# An antibody against a mixed helix-and-loop surface of an NTF2-family protein

The target was a nuclear transport factor 2 family protein from Pseudomonas, and the binder was an antibody Fv. The site posed a mixed chemical problem. A helix offered small and greasy side chains beside acidic ones, polar loops flanked it with exposed backbone, and a nearby tail added more backbone, a proline and scattered charges. A binder had to bury the greasy parts without stranding the polar ones. Every structure and every verdict below came from computation; no affinity was measured.

Target sequence: ESSKHLVSDFLKAFSSGNLEAISAFFHEDFSWWVAGSLEGLSGTYDRRQMCELLSGITAVYKQGALPVTPISMIAESDRVAVEVQCYAELVNGRIYKNQLHMAIELSDGKIKRIREYMDTVHAYDTFLAP

Starting binder, heavy chain (H:) then light chain (L:): VH: EVQLVESGGGLVQPKGSLKLSCAASGFTFSDYQMNWVRQAPGKGLEWVARIRNKNNNYVTYYADSVKDRFTISRDDSQSMLYLQMNNLKTEDTAMYYCVRAIFDYWGQGTSVTVSS VL: DIQMTQSPASLSASVGETVTITCRASGNIGINLAWFQQKQGKSPQLLVYNLRRRADGVPSRFSGSGSGTQYSLKINSLQPEDFGSYYCQHFGISSVTFGGGTKLEIK

The predicted pose of the binder on its target:
Amino acid sequence: ESSKHLVSDFLKAFSSGNLEAISAFFHEDFSWWVAGSLEGLSGTYDRRQMCELLSGITAVYKQGALPVTPISMIAESDRVAVEVQCYAELVNGRIYKNQLHMAIELSDGKIKRIREYMDTVHAYDTFLAP
Amino acid sequence: EVQLVESGGGLVQPKGSLKLSCAASGFTFSDYQMNWVRQAPGKGLEWVARIRNKNNNYVTYYADSVKDRFTISRDDSQSMLYLQMNNLKTEDTAMYYCVRAIFDYWGQGTSVTVSS
Amino acid sequence: DIQMTQSPASLSASVGETVTITCRASGNIGINLAWFQQKQGKSPQLLVYNLRRRADGVPSRFSGSGSGTQYSLKINSLQPEDFGSYYCQHFGISSVTFGGGTKLEIK
């Protein structure tokens, strides 16, 4: 089973908005880093912290989820680099539509590390701008 | 126009039961997760329960103070939210609010008094 | 579960003054913080969500800020309609927690 298949299954779980299903992919030593200088969003989250963040963030999407679509995926051993696009309508009518890059490390059939990059100007405008 | 209208409150004795209803209109109800929040007389706000939308398999969550006694449910075809309250205690006396999603819309509340 | 400690419990101020209400979370909550206003006899209304984003129709004199465990709601140039109770809120994975509230009264 290739590393690409595991990451694809994770992205499907992520797109469902089912936090229990999403967190089932996380390694015990999981971490997720969000790029940029976005107050309250950028930084490194462990397993529990990311579940807390996702719980709040998914609630602002009308469908309770942020669907992501993989565009391109490169894998080497237990390292996967994936480009995704996302699109969701928020409860306030705004549209979050972004391009993401996720550098993913796998261990023991789980996701151990994610480093996430995105258009930070759009993320700021969507979630943080007053 | 988003509207949430609660009903079903009243006076009930301890260990009794009561079922609250919330009629929703002005939005696609099945797209939104829903909450109940309560406020005892002269006190602050306390979250009671949450039910996620259909896309998220209607997963439910409860405050520890009401777990195993209260059941949140919804009927998307009727745009209704419910709170079944069993084994009521005097500390459950409060105004109960129906609340949408990120708490952006609140109903007017329905009053529940638990007294012997 | 995250605990929210809100202060002060009560605050007196005059129209035109600037006030700040604070909440401390028992752990890092990121942007999962909201603020609500409740006027006497009325349902609460959302003021700010996602830490600092104002809800539609909320005047710019209301601003949220904070990071980590320390959060604030600032109200510049108080207006007569701003008096009432204010609550902070954390929206968590399995539970939602409100602060104890702040009653803002006319001095």

Residues were numbered sequentially along each chain, so the numbers do not follow antibody schemes. In the starting model, H:R52 and H:N56 hydrogen-bonded to loop backbone at target G17, Q63 and G64, while H:I102 packed on target A59, V60 and V91. L:I31 and L:F91 covered greasy and small parts of the helical face, and CDR-L2 reached target E39, R94 and the tail from D125 to P130.

## The helical face and the tail

The first candidate carried H:D104G/L:I31N/L:F91Y, and it was a far poorer predicted binder than the starting design, which stayed the running best. H:D104, in CDR-H3, had made no steady target contact. L:I31, in CDR-L1, had packed on target G40, L41, I57 and L128, and L:F91, in CDR-L3, on S55, G56 and A59. The model of the variant was too uncertain to compare contacts. Placing a polar asparagine where isoleucine met greasy residues may have contributed, but the three mutations were not separated.

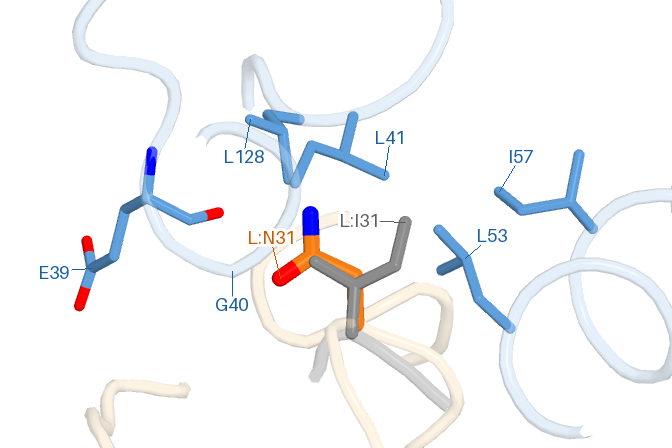
L:I31N with target E39, G40, L41, L53, I57 and L128, the variant laid onto the earlier design's pose; old side chain gray, new one orange, target residues blue. Only one of the repeated predictions is pictured each time, with dashes for its possible hydrogen bonds; the discussion ignores those that don't recur across predictions.

The next candidate changed CDR-L2 with L:R54→L, and its predicted affinity was lower, so the running best was unchanged. Both arginine and leucine packed on target P130, so that contact does not explain the drop. The model also lost hydrogen bonds elsewhere, from H:R52, H:N56 and L:N50 to target backbone. Loss of the positive charge may have mattered.

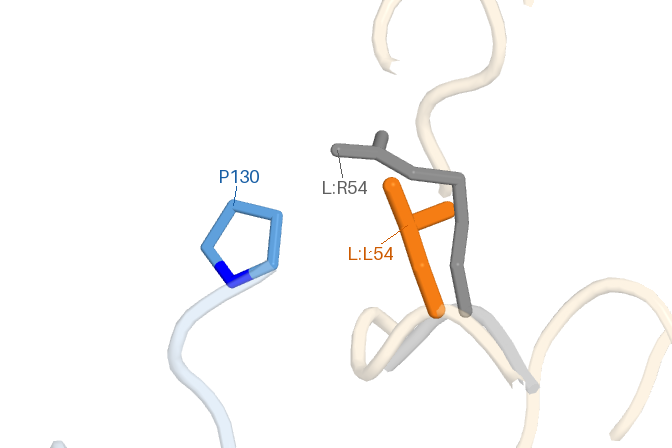
L:R54L with target P130.

Another candidate combined H:R52L/L:F91K/L:G92L. It scored far below the running best and was set aside. H:R52, in CDR-H2, had hydrogen-bonded to the backbone of target G17 and G64. L:F91 had packed on S55, G56 and A59, and the backbone of L:G92 had hydrogen-bonded to S55. No reliable pose emerged for the variant. Leucine could not replace the arginine's side-chain hydrogen bonds, a plausible part of the cost, though the blame cannot be divided among the three.

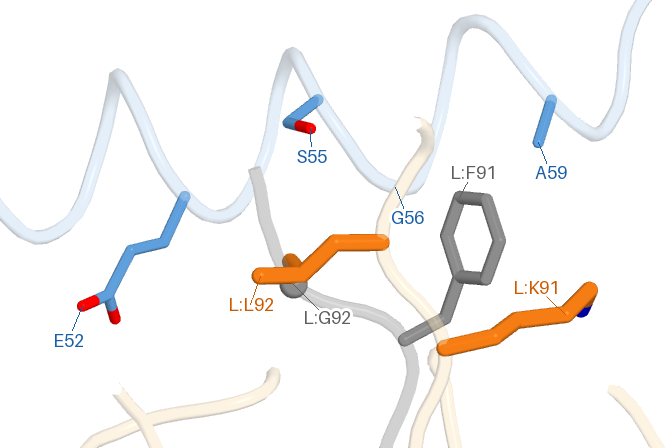
L:F91K and L:G92L with target E52, S55, G56 and A59.

## The loops at either edge

In CDR-L1, the candidate L:G30→R was predicted to be helpful against the starting design, and it became the running best. Glycine had only grazed target G40. Arginine packed on G40 and Y45 and hydrogen-bonded to the backbone of T44. The likely reason is simple: a long polar side chain gave this loop a partner that glycine lacked.

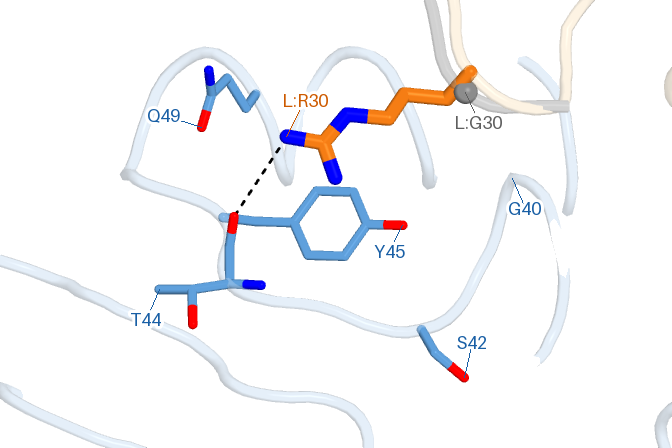
L:G30R with target G40, S42, T44, Y45 and Q49.

On the heavy-chain side, H:N53→L in CDR-H2 had a strongly positive predicted effect, and this candidate replaced the running best. Asparagine had hydrogen-bonded to the backbone of target Q63; leucine packed on Q63 instead. Elsewhere in the model, H:Q33 now packed on A59 and H:R50 hydrogen-bonded to S55, while H:N56 lost its bond to the backbone of N18. Greasy contact probably suited this spot better than the single polar one, although the contacts do not account for the full size of the gain.

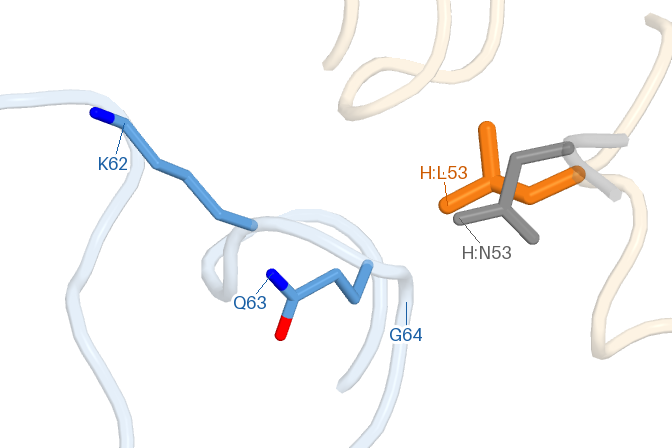
H:N53L with target K62, Q63 and G64.

## CDR-L2 and the center of CDR-L3

The candidate with L:N50→D was predicted to be strongly harmful, and the running best was kept. L:N50, in CDR-L2, had hydrogen-bonded to the backbone of target F127. Aspartate, similar in size but negatively charged, made no steady contact with the target. The added charge was probably unwelcome where a neutral amide had been satisfied.

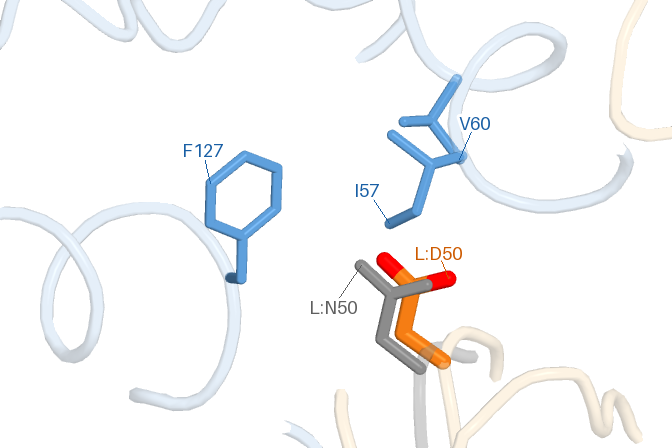
L:N50D with target I57, V60 and F127.

Toward the end of CDR-L2, L:D56→S was predicted to be harmless: the candidate scored about level with the running best, which stayed in place. Aspartate had formed a salt bridge with target R94, and serine made no steady contact there. That salt bridge apparently contributed little to the prediction, perhaps because it was exposed to water.

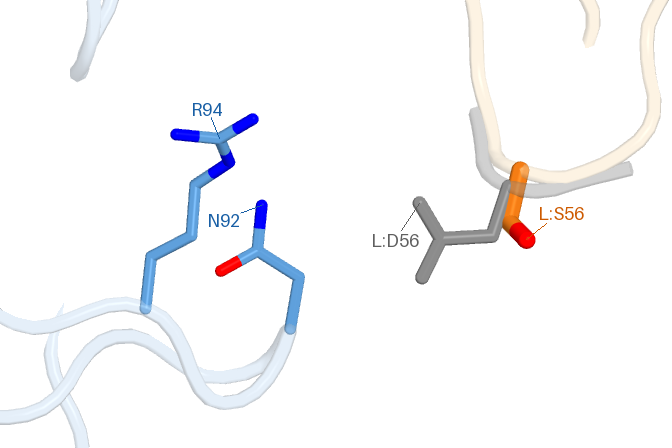
L:D56S with target N92 and R94.

A candidate with H:N57A/L:L51F/L:F91W was a better predicted binder and became the running best. At H:57, in CDR-H2, both asparagine and alanine merely brushed target N18. At L:51, in CDR-L2, leucine and phenylalanine both packed on E39. In CDR-L3, L:F91 had packed on S55, G56 and A59; tryptophan kept that packing and added hydrogen bonds to the side chain and backbone of S55. A large aromatic that could also hydrogen-bond is an appealing explanation, but the three mutations were never tested apart.

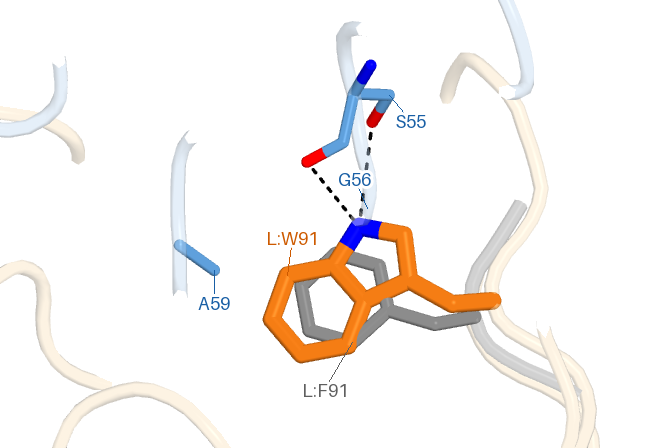
L:F91W with target S55, G56 and A59.

## From A59 to the light-chain rim

In CDR-H1, H:Q33→E left the predicted affinity about the same, and the running best was retained. Glutamine and glutamate both packed on target A59. With that contact preserved, the new negative charge seems to have been tolerated.

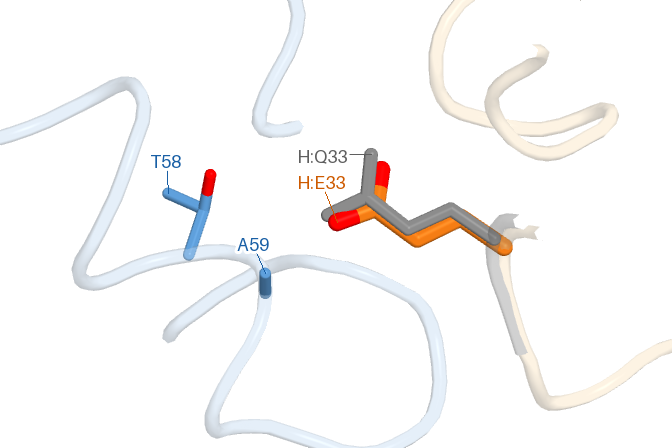
H:Q33E with target T58 and A59.

The candidate L:R54→Y returned to the CDR-L2 position facing the tail. It was a poorer predicted binder than the running best and was not adopted. Tyrosine still packed on target P130, just as arginine and leucine had. Since both replacements removed a positive charge and both scored lower, the charge itself may have been useful here, though no direct contact proves it.

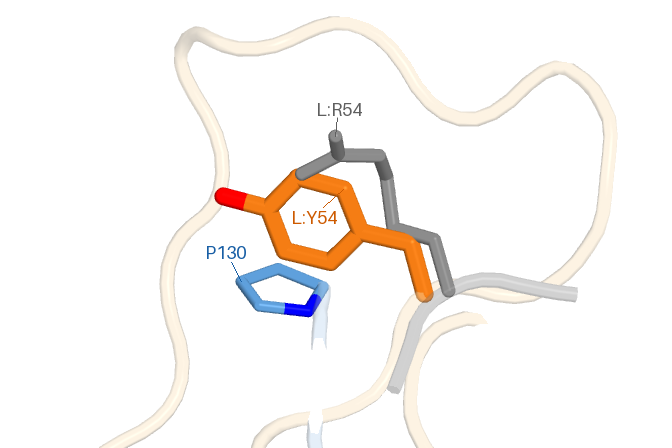
L:R54Y with target P130.

In CDR-L3, L:G92→H was predicted to be harmful, so the running best did not change. The backbone of L:G92 had hydrogen-bonded to target S55. Histidine packed on E52 and S55, but that backbone bond was gone, as were contacts from H:D31, H:Q33 and H:R52 elsewhere. The bulk of a side chain probably disturbed a close fit that glycine allowed.

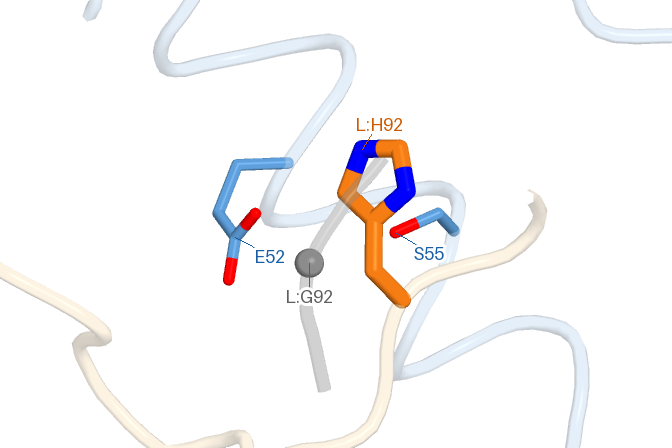
L:G92H with target E52 and S55.

The candidate L:R30→G put glycine back in CDR-L1, and it scored about level with the running best, which was kept. Arginine had hydrogen-bonded to the backbone of target T44 and packed on Y45; glycine only grazed G40 and E52. The same exchange had mattered in the earlier background, so the arginine's value seems to have depended on the rest of the design. The contacts do not show why.

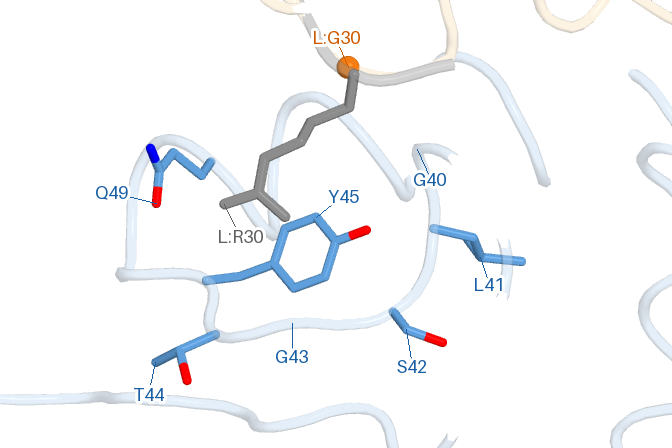
L:R30G with target G40, L41, S42, G43, T44, Y45 and Q49.

## Polar and charged contacts across the site

In CDR-L2, L:R52→W was predicted to be harmless, with no clear change from the running best, which stood. Arginine had paired with target E39 in a salt bridge, hydrogen-bonded to Y124 and to the backbone of L128, and packed on L128. Tryptophan only packed on E39. Its broad aromatic surface may have offset the lost polar contacts.

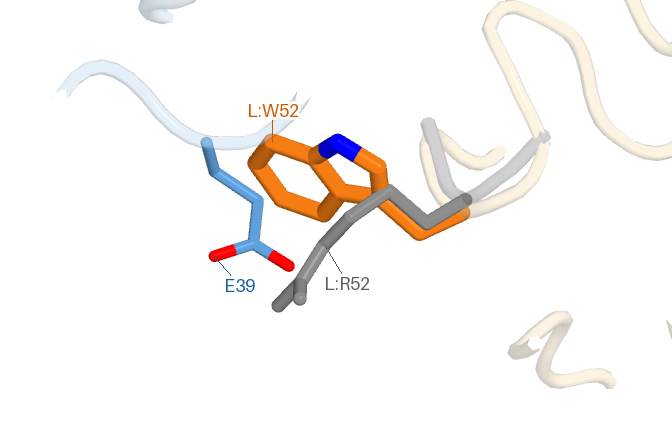
L:R52W with target E39, the old binder laid onto the new pose.

The CDR-H2 candidate H:N55→D had a neutral predicted effect, and the running best remained. Asparagine had hydrogen-bonded to the backbone of target S16 and Q63, whereas aspartate only grazed both residues. These bonds were probably not decisive by themselves.

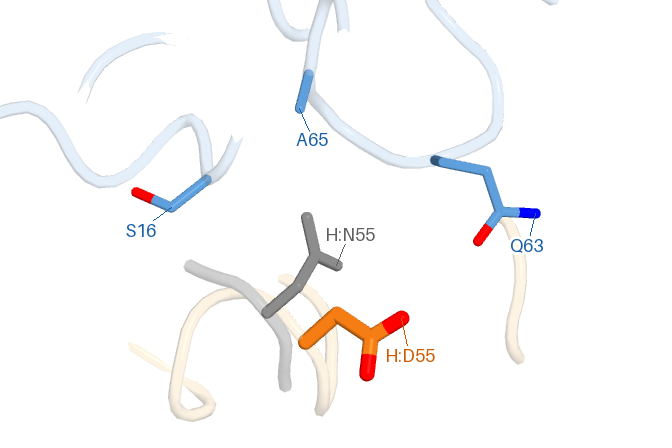
H:N55D with target S16, Q63 and A65.

With L:N32→L in CDR-L1, predicted affinity was essentially unchanged, so this candidate was not carried forward. Asparagine had lightly touched target E52, L53 and G56, and leucine packed on all three. The extra greasy contact may have been balanced by the loss of a polar group beside acidic E52.

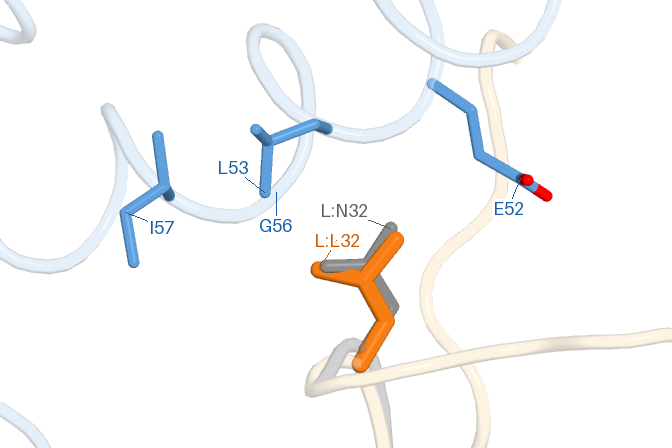
L:N32L with target E52, L53, G56 and I57.

The candidate L:D56→E scored level with the running best and left it in place. Aspartate had bridged to target R94; the longer glutamate, despite its matching charge, made no steady contact. As with serine at this position, losing the salt bridge cost little in the prediction.

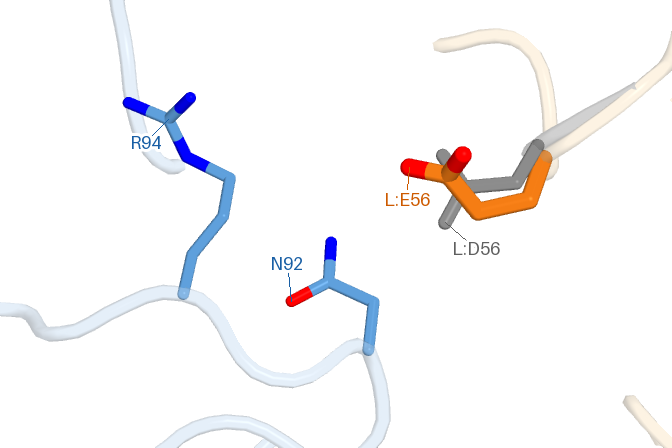
L:D56E with target N92 and R94.

A candidate combining H:L53V/L:D56S/L:I93A was predicted to be about equal to the running best, which was not replaced. In CDR-H2, valine packed on target Q63 as leucine had. In CDR-L2, serine lost the salt bridge with R94. In CDR-L3, alanine kept isoleucine's packing on C51 and E52 and the backbone hydrogen bond to S55, but lost the contact with R48. Enough greasy contact probably survived these trims, though opposing effects could be hidden in the combination.

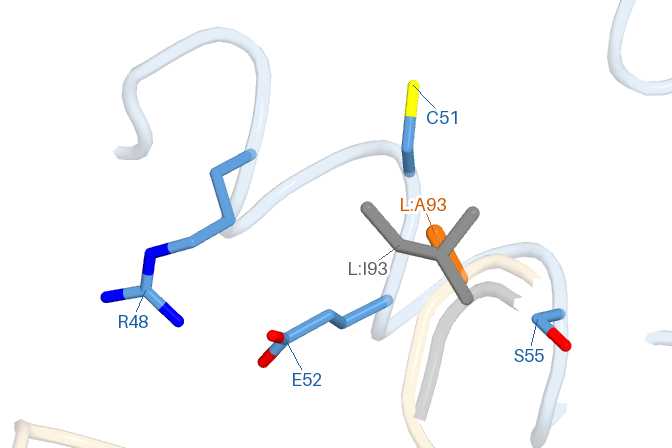
L:I93A with target R48, C51, E52 and S55.

The overall best was therefore the design carrying L:G30R, H:N53L, H:N57A, L:L51F and L:F91W, predicted to bind far better than the start.

Final binder, heavy chain then light chain: VH: EVQLVESGGGLVQPKGSLKLSCAASGFTFSDYQMNWVRQAPGKGLEWVARIRLKNNAYVTYYADSVKDRFTISRDDSQSMLYLQMNNLKTEDTAMYYCVRAIFDYWGQGTSVTVSS VL: DIQMTQSPASLSASVGETVTITCRASGNIRINLAWFQQKQGKSPQLLVYNFRRRADGVPSRFSGSGSGTQYSLKINSLQPEDFGSYYCQHWGISSVTFGGGTKLEIK

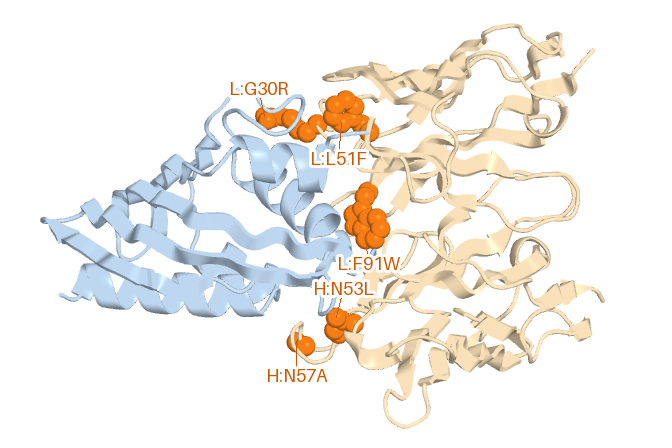
The whole final complex, with the target pale blue, the binder pale orange and the side chains that differ from the start shown as orange spheres.

## What this target wants from a binder

The clearest lessons came from mutations tested alone. At H:53, the predictions favored a greasy side chain against target Q63 over asparagine; valine also appeared acceptable, though only within a combination. At L:50, they favored a neutral amide facing the backbone of F127 and spoke strongly against aspartate. At L:54, arginine beside P130 outscored both leucine and tyrosine, so packing alone was not enough. At L:92, glycine was favored over histidine, and the failed combination containing leucine was consistent with avoiding bulk there.

Other lessons carry more doubt. Tryptophan at L:91, over S55, G56 and A59, arrived in a successful group, while lysine and tyrosine appeared only in failed groups. Keeping isoleucine at L:31 against the greasy patch, and arginine at H:52 for loop backbone, is sensible but was not tested in isolation. Arginine at L:30 helped early and proved dispensable later.

Several positions were forgiving: H:33, H:55, L:32, L:52 and L:56 each accepted a change with little predicted cost. The salt bridges to E39 and R94 were therefore poor places to expect large gains. Overall, the predictions favored greasy and aromatic packing on Q63 and the helix, supported by neutral or positive side chains near the tail, and disfavored bulk at L:92 and negative charge at L:50.